Q: The target is a bacterial HPt domain-containing protein: MIYGKKSMNKQEIEFQESFLIIQKNYILKLQKQILRINIIKTELKADPPDENLLKELYQLAHSICGSSAMFNLLRISDIACELESLLKAILNSNTKYTNQYSQIVDLINQLNNKLSELEN

The starting minibinder is: MSEAERIAREARRYYERLGREILEDSGLSKEELLRFLRELGRRASRTSKSARDAIEAIEEAVERA

Modelled complex:
Amino acid sequence: MIYGKKSMNKQEIEFQESFLIIQKNYILKLQKQILRINIIKTELKADPPDENLLKELYQLAHSICGSSAMFNLLRISDIACELESLLKAILNSNTKYTNQYSQIVDLINQLNNKLSELEN
Amino acid sequence: MSEAERIAREARRYYERLGREILEDSGLSKEELLRFLRELGRRASRTSKSARDAIEAIEEAVERA
């Protein structure tokens, strides 16, 4: 709490306490989502694409983009939103999967790095 | 329906499930959680559309719970 040295009203204290509780619960659920993303990463190949895995990855990225921003996990949200945009472009045939495979892997690695920072 | 529409619908289902899970797991009453989500929404008014959509879906799920 950035206001821990100053008197806060009851409503602000309640909000900050609730936010921390709910954020911690969310991080556990986020860990499960990223675990599934990691499994998808091990199954993806540079060529050929697996459309079902890409669709699942897109859904996971979209969900994390919104929910992590809600909980002020902005670095995770930025990475997830970038991954979502890339997968959307691939699935809409606006770019080729084989040209983007290394970037997909890199974004997943960045996501894991940021999650690790939260856990420590 | 388009693939983008399918993905958005599935994300809304995820947000609704998340809301129910938060209600079950947080130790907060329904009224306390709704107060929190409404305040979070007010604070998030300048955040991304995705964050606002998530908050809205979660709040709706908790209201229905």
């Amino acid at each position: 709490m950035i206001y821990g040295k100053k008197s806060m009203n009851k409503q602000e204290i309640e909000f900050q306490e609730s936010f921390l509780i709910i954020q911690k619960n969310y991080i556990l659920k986020l860990q499960k989502q990223i675990l599934r993303i990691n499994i998808i990463k091990t199954e993806l190949k540079a060529d050929p694409p697996d459309e079902n895995l890409l669709k699942e990855l897109y859904q996971l990225a979209h969900s994390i983009c919104g929910s992590s921003a809600m909980f002020n996990l902005l670095r995770i949200s930025d990475i997830a939103c970038e991954l979502e945009s890339l997968l959307k472009a691939i699935l809409n045939s606006n770019t080729k999967y084989t040209n983007q495979y290394s970037q997909i892997v890199d974004l997943i690695n960045q996501l894991n790095n940021k999650l690790s920072e939260l856990e420590n | 329906m388009s693939e983008a529409e399918r993905i958005a619908r599935e994300a809304r289902r995820y947000y609704e499930r998340l809301g129910r899970e938060i209600l079950e797991d947080s130790g907060l009453s329904k009224e306390e959680l709704l107060r929190f989500l409404r305040e979070l929404g007010r604070r998030a008014s300048r955040t991304s559309k995705s964050a606002r959509d998530a908050i809205e879906a979660i709040e709706e799920a908790v209201e229905r719970a």

A: All structures and effects on binding here are computational predictions, not measurements.

Q: Step 1 swaps binder E to R at position 21 and D to L at 25. Both acids meet target K29, D25 through a salt bridge. What happens?

A: The variant is predicted to bind far more weakly, with no reliable placement on the target. Removing two negative charges beside a lysine and adding a positive one probably spoils the charge match. The starting design remains the reference.

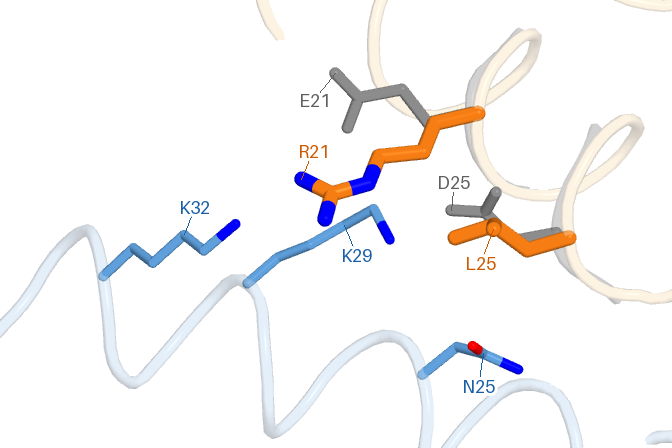
E21R and D25L, overlaid on the earlier pose near target N25, K29 and K32, with old side chains gray, new ones orange and target residues blue. Dashes in these pictures mark polar contacts in a single prediction; the description keeps to bonds found in a majority of the models.

Q: Step 2 changes I to L at position 7 and I to F at 58. I7 lies against target Y58, Q59 and H62, and I58 against target M70.

A: Predicted affinity increases, and this becomes the reference. Both positions keep their partners, while binder Y14 gains target S67 and binder Y15 gains M70 but loses its backbone hydrogen bonds. An aromatic ring may suit the methionine, though either swap could be responsible.

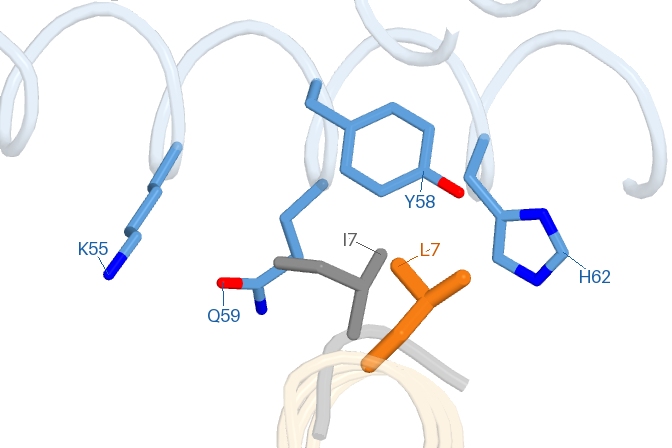
I7L with target K55, Y58, Q59 and H62.

Q: In step 3, Y goes to D at position 14 and Y to N at 15. Y14 hydrogen-bonds to target Q33 and S67, and Y15 rests on S67 and M70.

A: Predicted binding is about unchanged, so the reference stays. Both smaller residues touch target S63, and N15 hydrogen-bonds to it. That bond and new contacts from binder A11 may offset the lost rings.

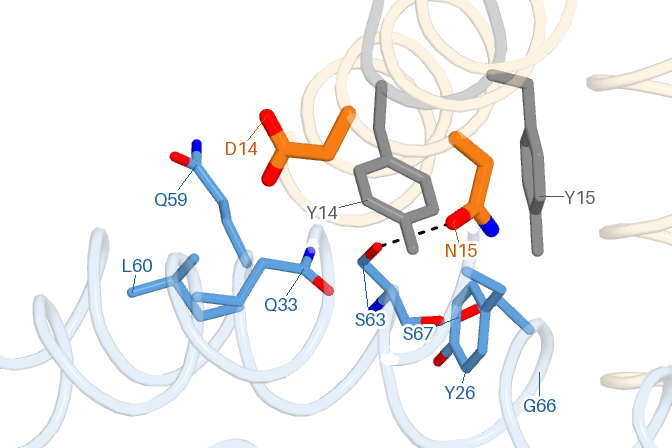
Y14D and Y15N near target Q33, S63 and S67.

Q: Step 4 is L to I at position 18, next to target Y26 and K29, and L to F at 28, a loop residue touching target I22.

A: The pair is computed to be favorable, giving a new reference with L7, I18, F28 and F58. I18 keeps the same neighbors, while F28 spreads across target S18, I21 and I22, plausibly burying more nonpolar surface. Binder A4 also reaches target Y58 and K88. Neither swap can take sole credit.

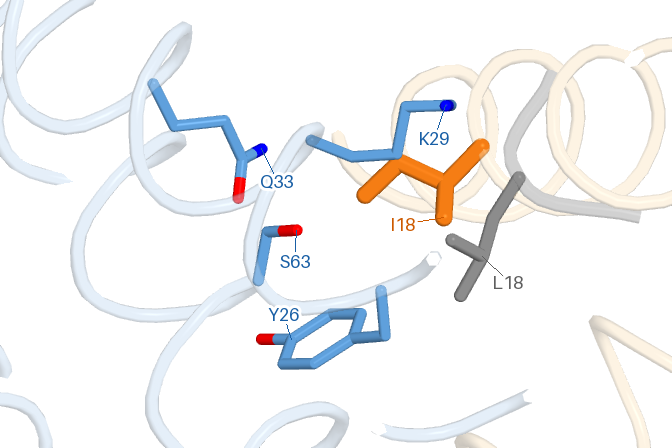
L18I among target Y26, K29, Q33 and S63.

Q: What about step 5, A to E at position 8 and S to H at 50? A8 sits against target H62, and S50 grazes C65 and G66.

A: This is predicted to impair binding and is dropped. H50 reaches target C65 and C81, but E8 leaves H62, and binder A4 loses target Y58. Glutamate may fit poorly where alanine sat close.

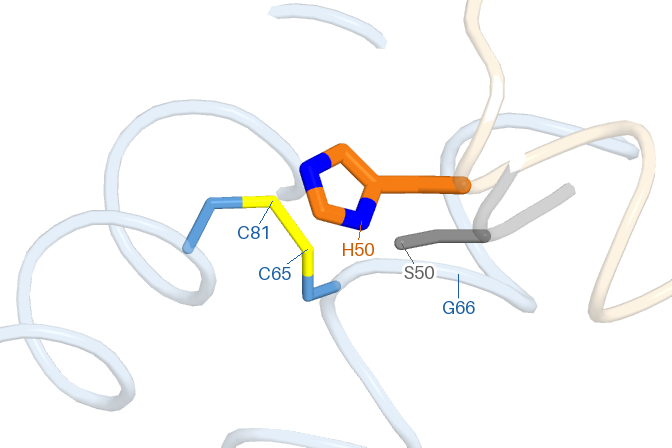
S50H near target C65, G66 and C81.

Q: Step 6 tries A to D at position 4 and E to N at 10. A4 touches target K88 and Y58, with a backbone hydrogen bond to the latter, while E10 brushes Q59.

A: Predicted affinity decreases sharply, and the reference holds. N10 hydrogen-bonds to Q59, but D4 finds no lasting partner, and binder E3 loses its salt bridge to target K55. The added charge may dislodge this end of helix 1.

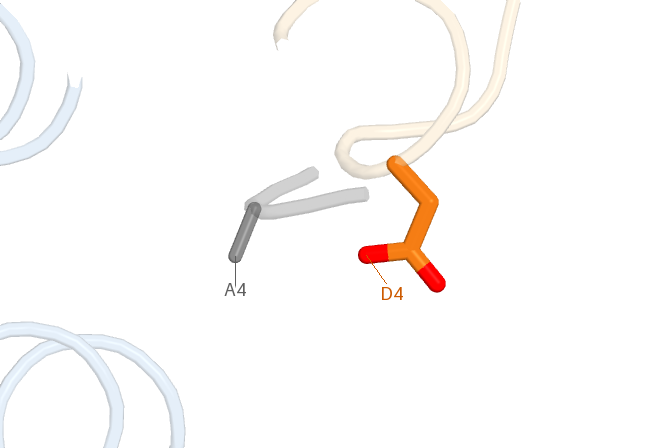
A4D, with the old binder overlaid on the new pose and no target residue near enough to draw.

Q: Step 7 combines A to E at position 8, beside target H62, with Y to D at 14, whose ring now lies along target Q59, L60 and S63.

A: These are predicted to destabilize the complex greatly and are discarded. E8 forms a salt bridge with target K88, but D14 hardly reaches S63, and binder A4 loses target Y58. D14 was tolerated in step 3, so its effect may depend on its surroundings, or E8 may bear the cost.

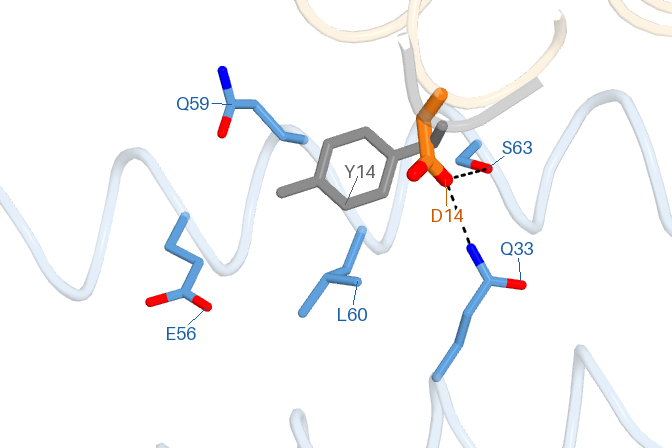
Y14D near target Q59, L60 and S63.

Q: For step 8, A becomes H at position 8 and F becomes I at 28. The old residues touch target H62 and the S18, I21, I22 patch, respectively.

A: The design is predicted to bind much more weakly and is set aside. H8 only skims H62, I28 retains just target I22, and binder A4 loses its partners. Crowding at 8 and reduced coverage at 28 could both contribute.

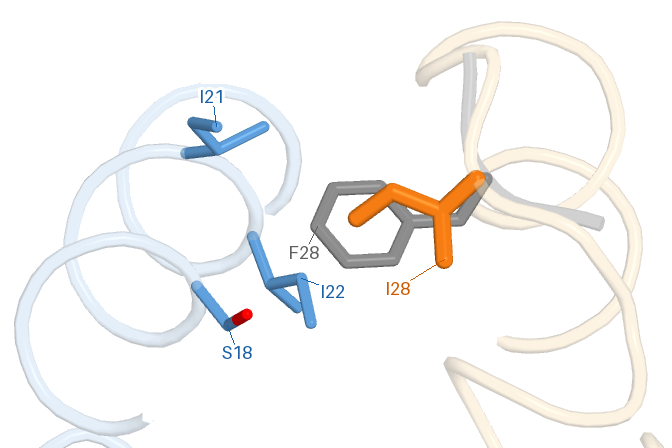
F28I against target S18, I21 and I22.

Q: Step 9 swaps S to R at position 26 and I to A at 55. S26 lightly touches target I21 and N25, and I55 meets M70.

A: This is computed to be strongly unfavorable, so neither is kept. The binder shifts, R26 holds no consistent contact, and binder E3 loses target K55. A55 still touches M70 but probably fills the space less well.

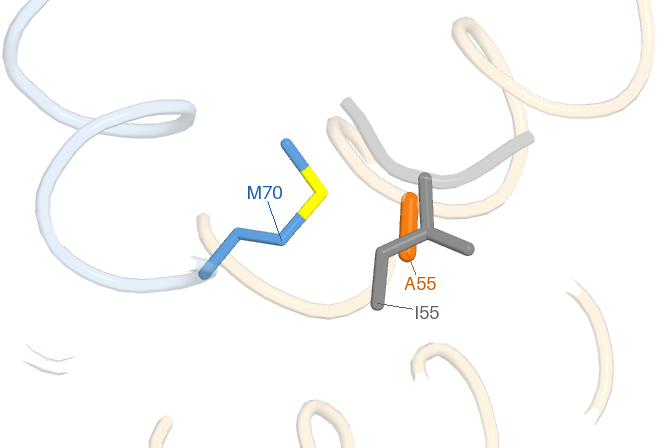
I55A beside target M70.

Q: Step 10 has A to V at position 4, by target Y58 and K88, and E to I at 39, on target F15.

A: Predicted affinity decreases steeply, leaving the reference in place. V4 adds target L91 but loses the backbone hydrogen bond. I39 stays on F15, while binder R43 loses its salt bridge to target E12. The added nonpolar surface apparently cannot repay the lost polar bonds.

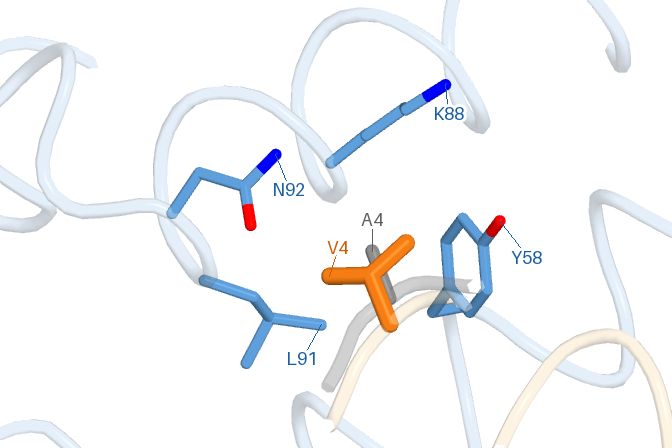
A4V near target Y58, K88, L91 and N92.

Q: And step 11, L to I at position 40 and A to M at 51? L40 touches target F15 and F19, and A51 touches A69 and M70.

A: The variant is predicted to bind more weakly and is not retained. I40 trades F15 for M70, M51 keeps the same partners, and binder R46 gains a salt bridge to target D78. Leucine may fit F15 better, but the contacts offer no clear explanation.

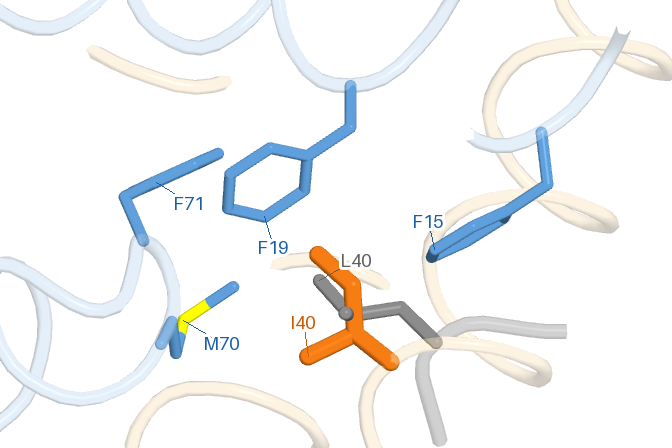
L40I among target F15, F19, M70 and F71.

Q: Step 12 changes E to W at position 21, beside target K29, and R to I at 43, which touches target F15 and forms a salt bridge with E12.

A: This is predicted to impair binding severely, and the reference stands. No dependable bound arrangement emerges. Both swaps remove a charge facing its opposite on the target, a likely cause.

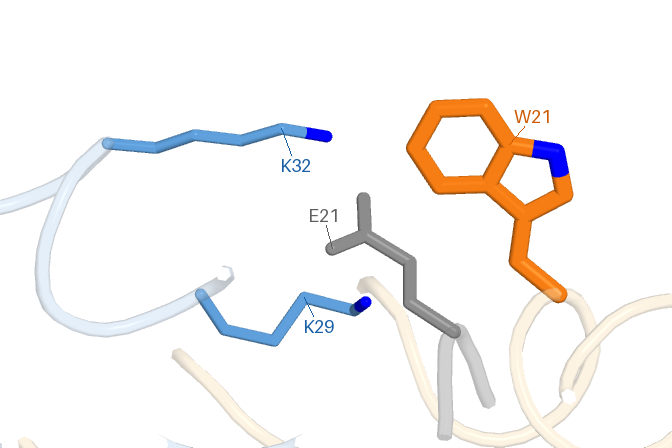
E21W overlaid on the earlier pose, near target K29 and K32.

Q: Step 13 takes A to L at position 11, against target Q59 and H62, and L to F at 40, against F15 and F19.

A: The pair is computed to be highly unfavorable and is dropped. The binder's placement becomes uncertain, so new contacts cannot be read. Either larger side chain might overfill its site.

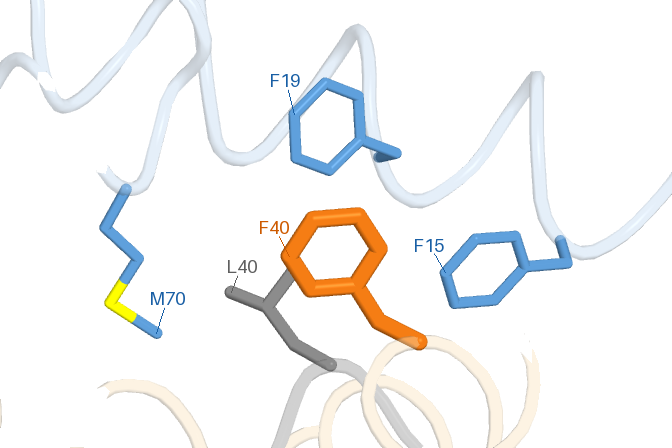
L40F with target F15, F19 and M70.

Q: In step 14, F goes to V at position 36 and F to Q at 58. F36 covers target F15, S18, F19 and I22, and F58 now meets S67, M70 and F71.

A: The swaps are predicted to destabilize the complex substantially and are not carried forward. V36 keeps only F15, and Q58 only M70. Removing both rings probably leaves this hydrophobic face underfilled.

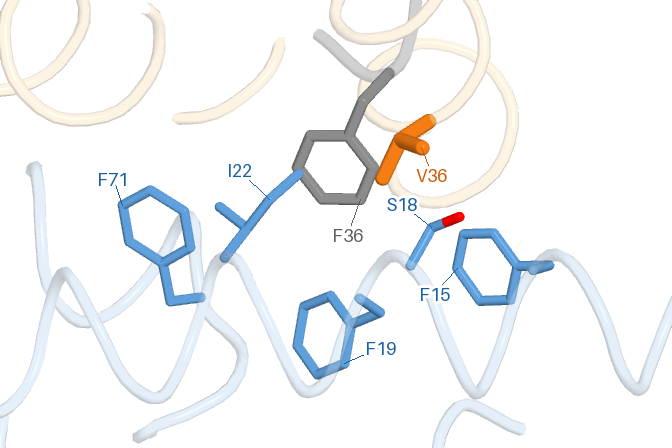
F36V near target F15, S18, F19, I22 and F71.

Q: Step 15 is A to I at position 11, by target Q59 and H62, and F back to L at 28, over target S18, I21 and I22.

A: Predicted affinity decreases greatly, and the reference is unchanged. I11 keeps only H62, L28 only target I22, and binder A4 loses target Y58. Bulk at 11 may displace helix 1 while the loop covers less.

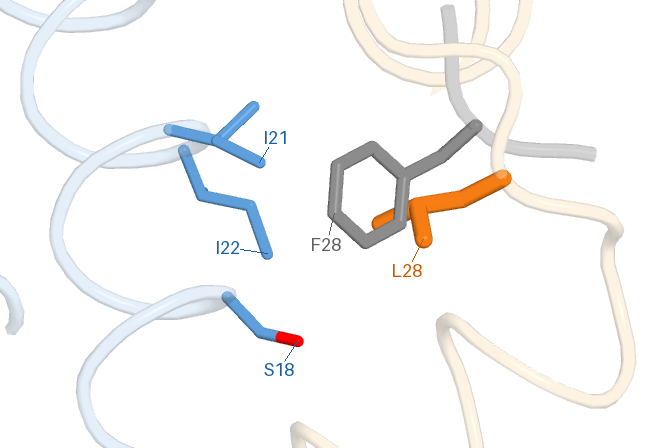
F28L against target S18, I21 and I22.

Q: Step 16 swaps A to T at position 11, again by target Q59 and H62, and I to Y at 22, which touches target Y26 and K29.

A: This is predicted to bind far more weakly and is discarded. T11 hydrogen-bonds to H62, and Y22 to the backbone of target I22 and Y26, but binder A4 loses its partners. Accommodating the larger residues may move helix 1.

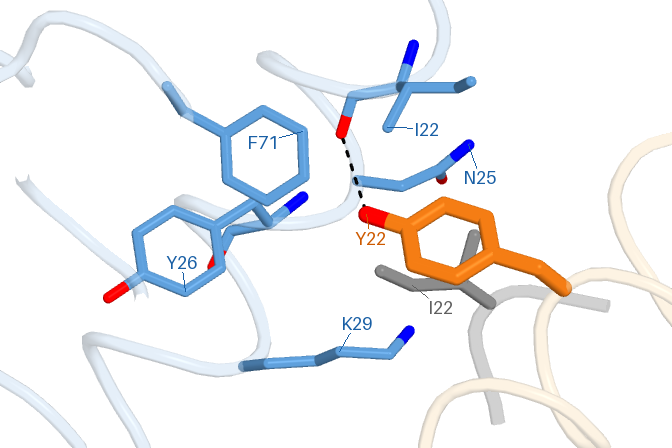
I22Y among target I22, N25, Y26, K29 and F71.

Q: Which design is best overall?

A: The step 4 reference, with I to L at 7, L to I at 18, L to F at 28 and I to F at 58. Its interface is confidently modelled, and it is predicted to bind far more tightly than the start: MSEAERLAREARRYYERIGREILEDSGFSKEELLRFLRELGRRASRTSKSARDAIEAFEEAVERA

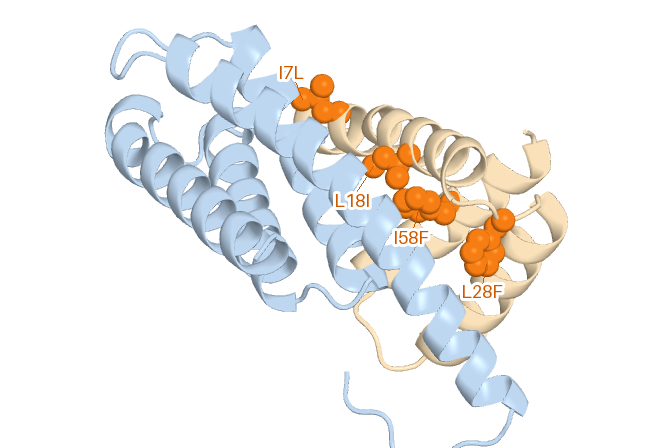
The final complex, with the target pale blue, the binder pale orange and side chains changed from the start as orange spheres.

Q: What does this target want from a binder?

A: Because swaps come in pairs, each preference is an inference. The predictions favor phenylalanines at binder positions 28, 36 and 58, supported by L40 and I55, over target F15, F19, I21, I22, M70 and F71. Along helix 1, they favor aliphatic side chains at 7, 18 and 22, and alanines at 4, 8 and 11 near target Y58, Q59 and H62. They also favor matched charges: binder E3 with target K55, binder E21 and D25 with target K29, and binder R43 with target E12. The tyrosines at 14 and 15 look more replaceable, at least in one setting.

The predictions argue against enlarging those alanines, shrinking the phenylalanines or removing the paired charges, even when a swap adds a hydrogen bond or salt bridge.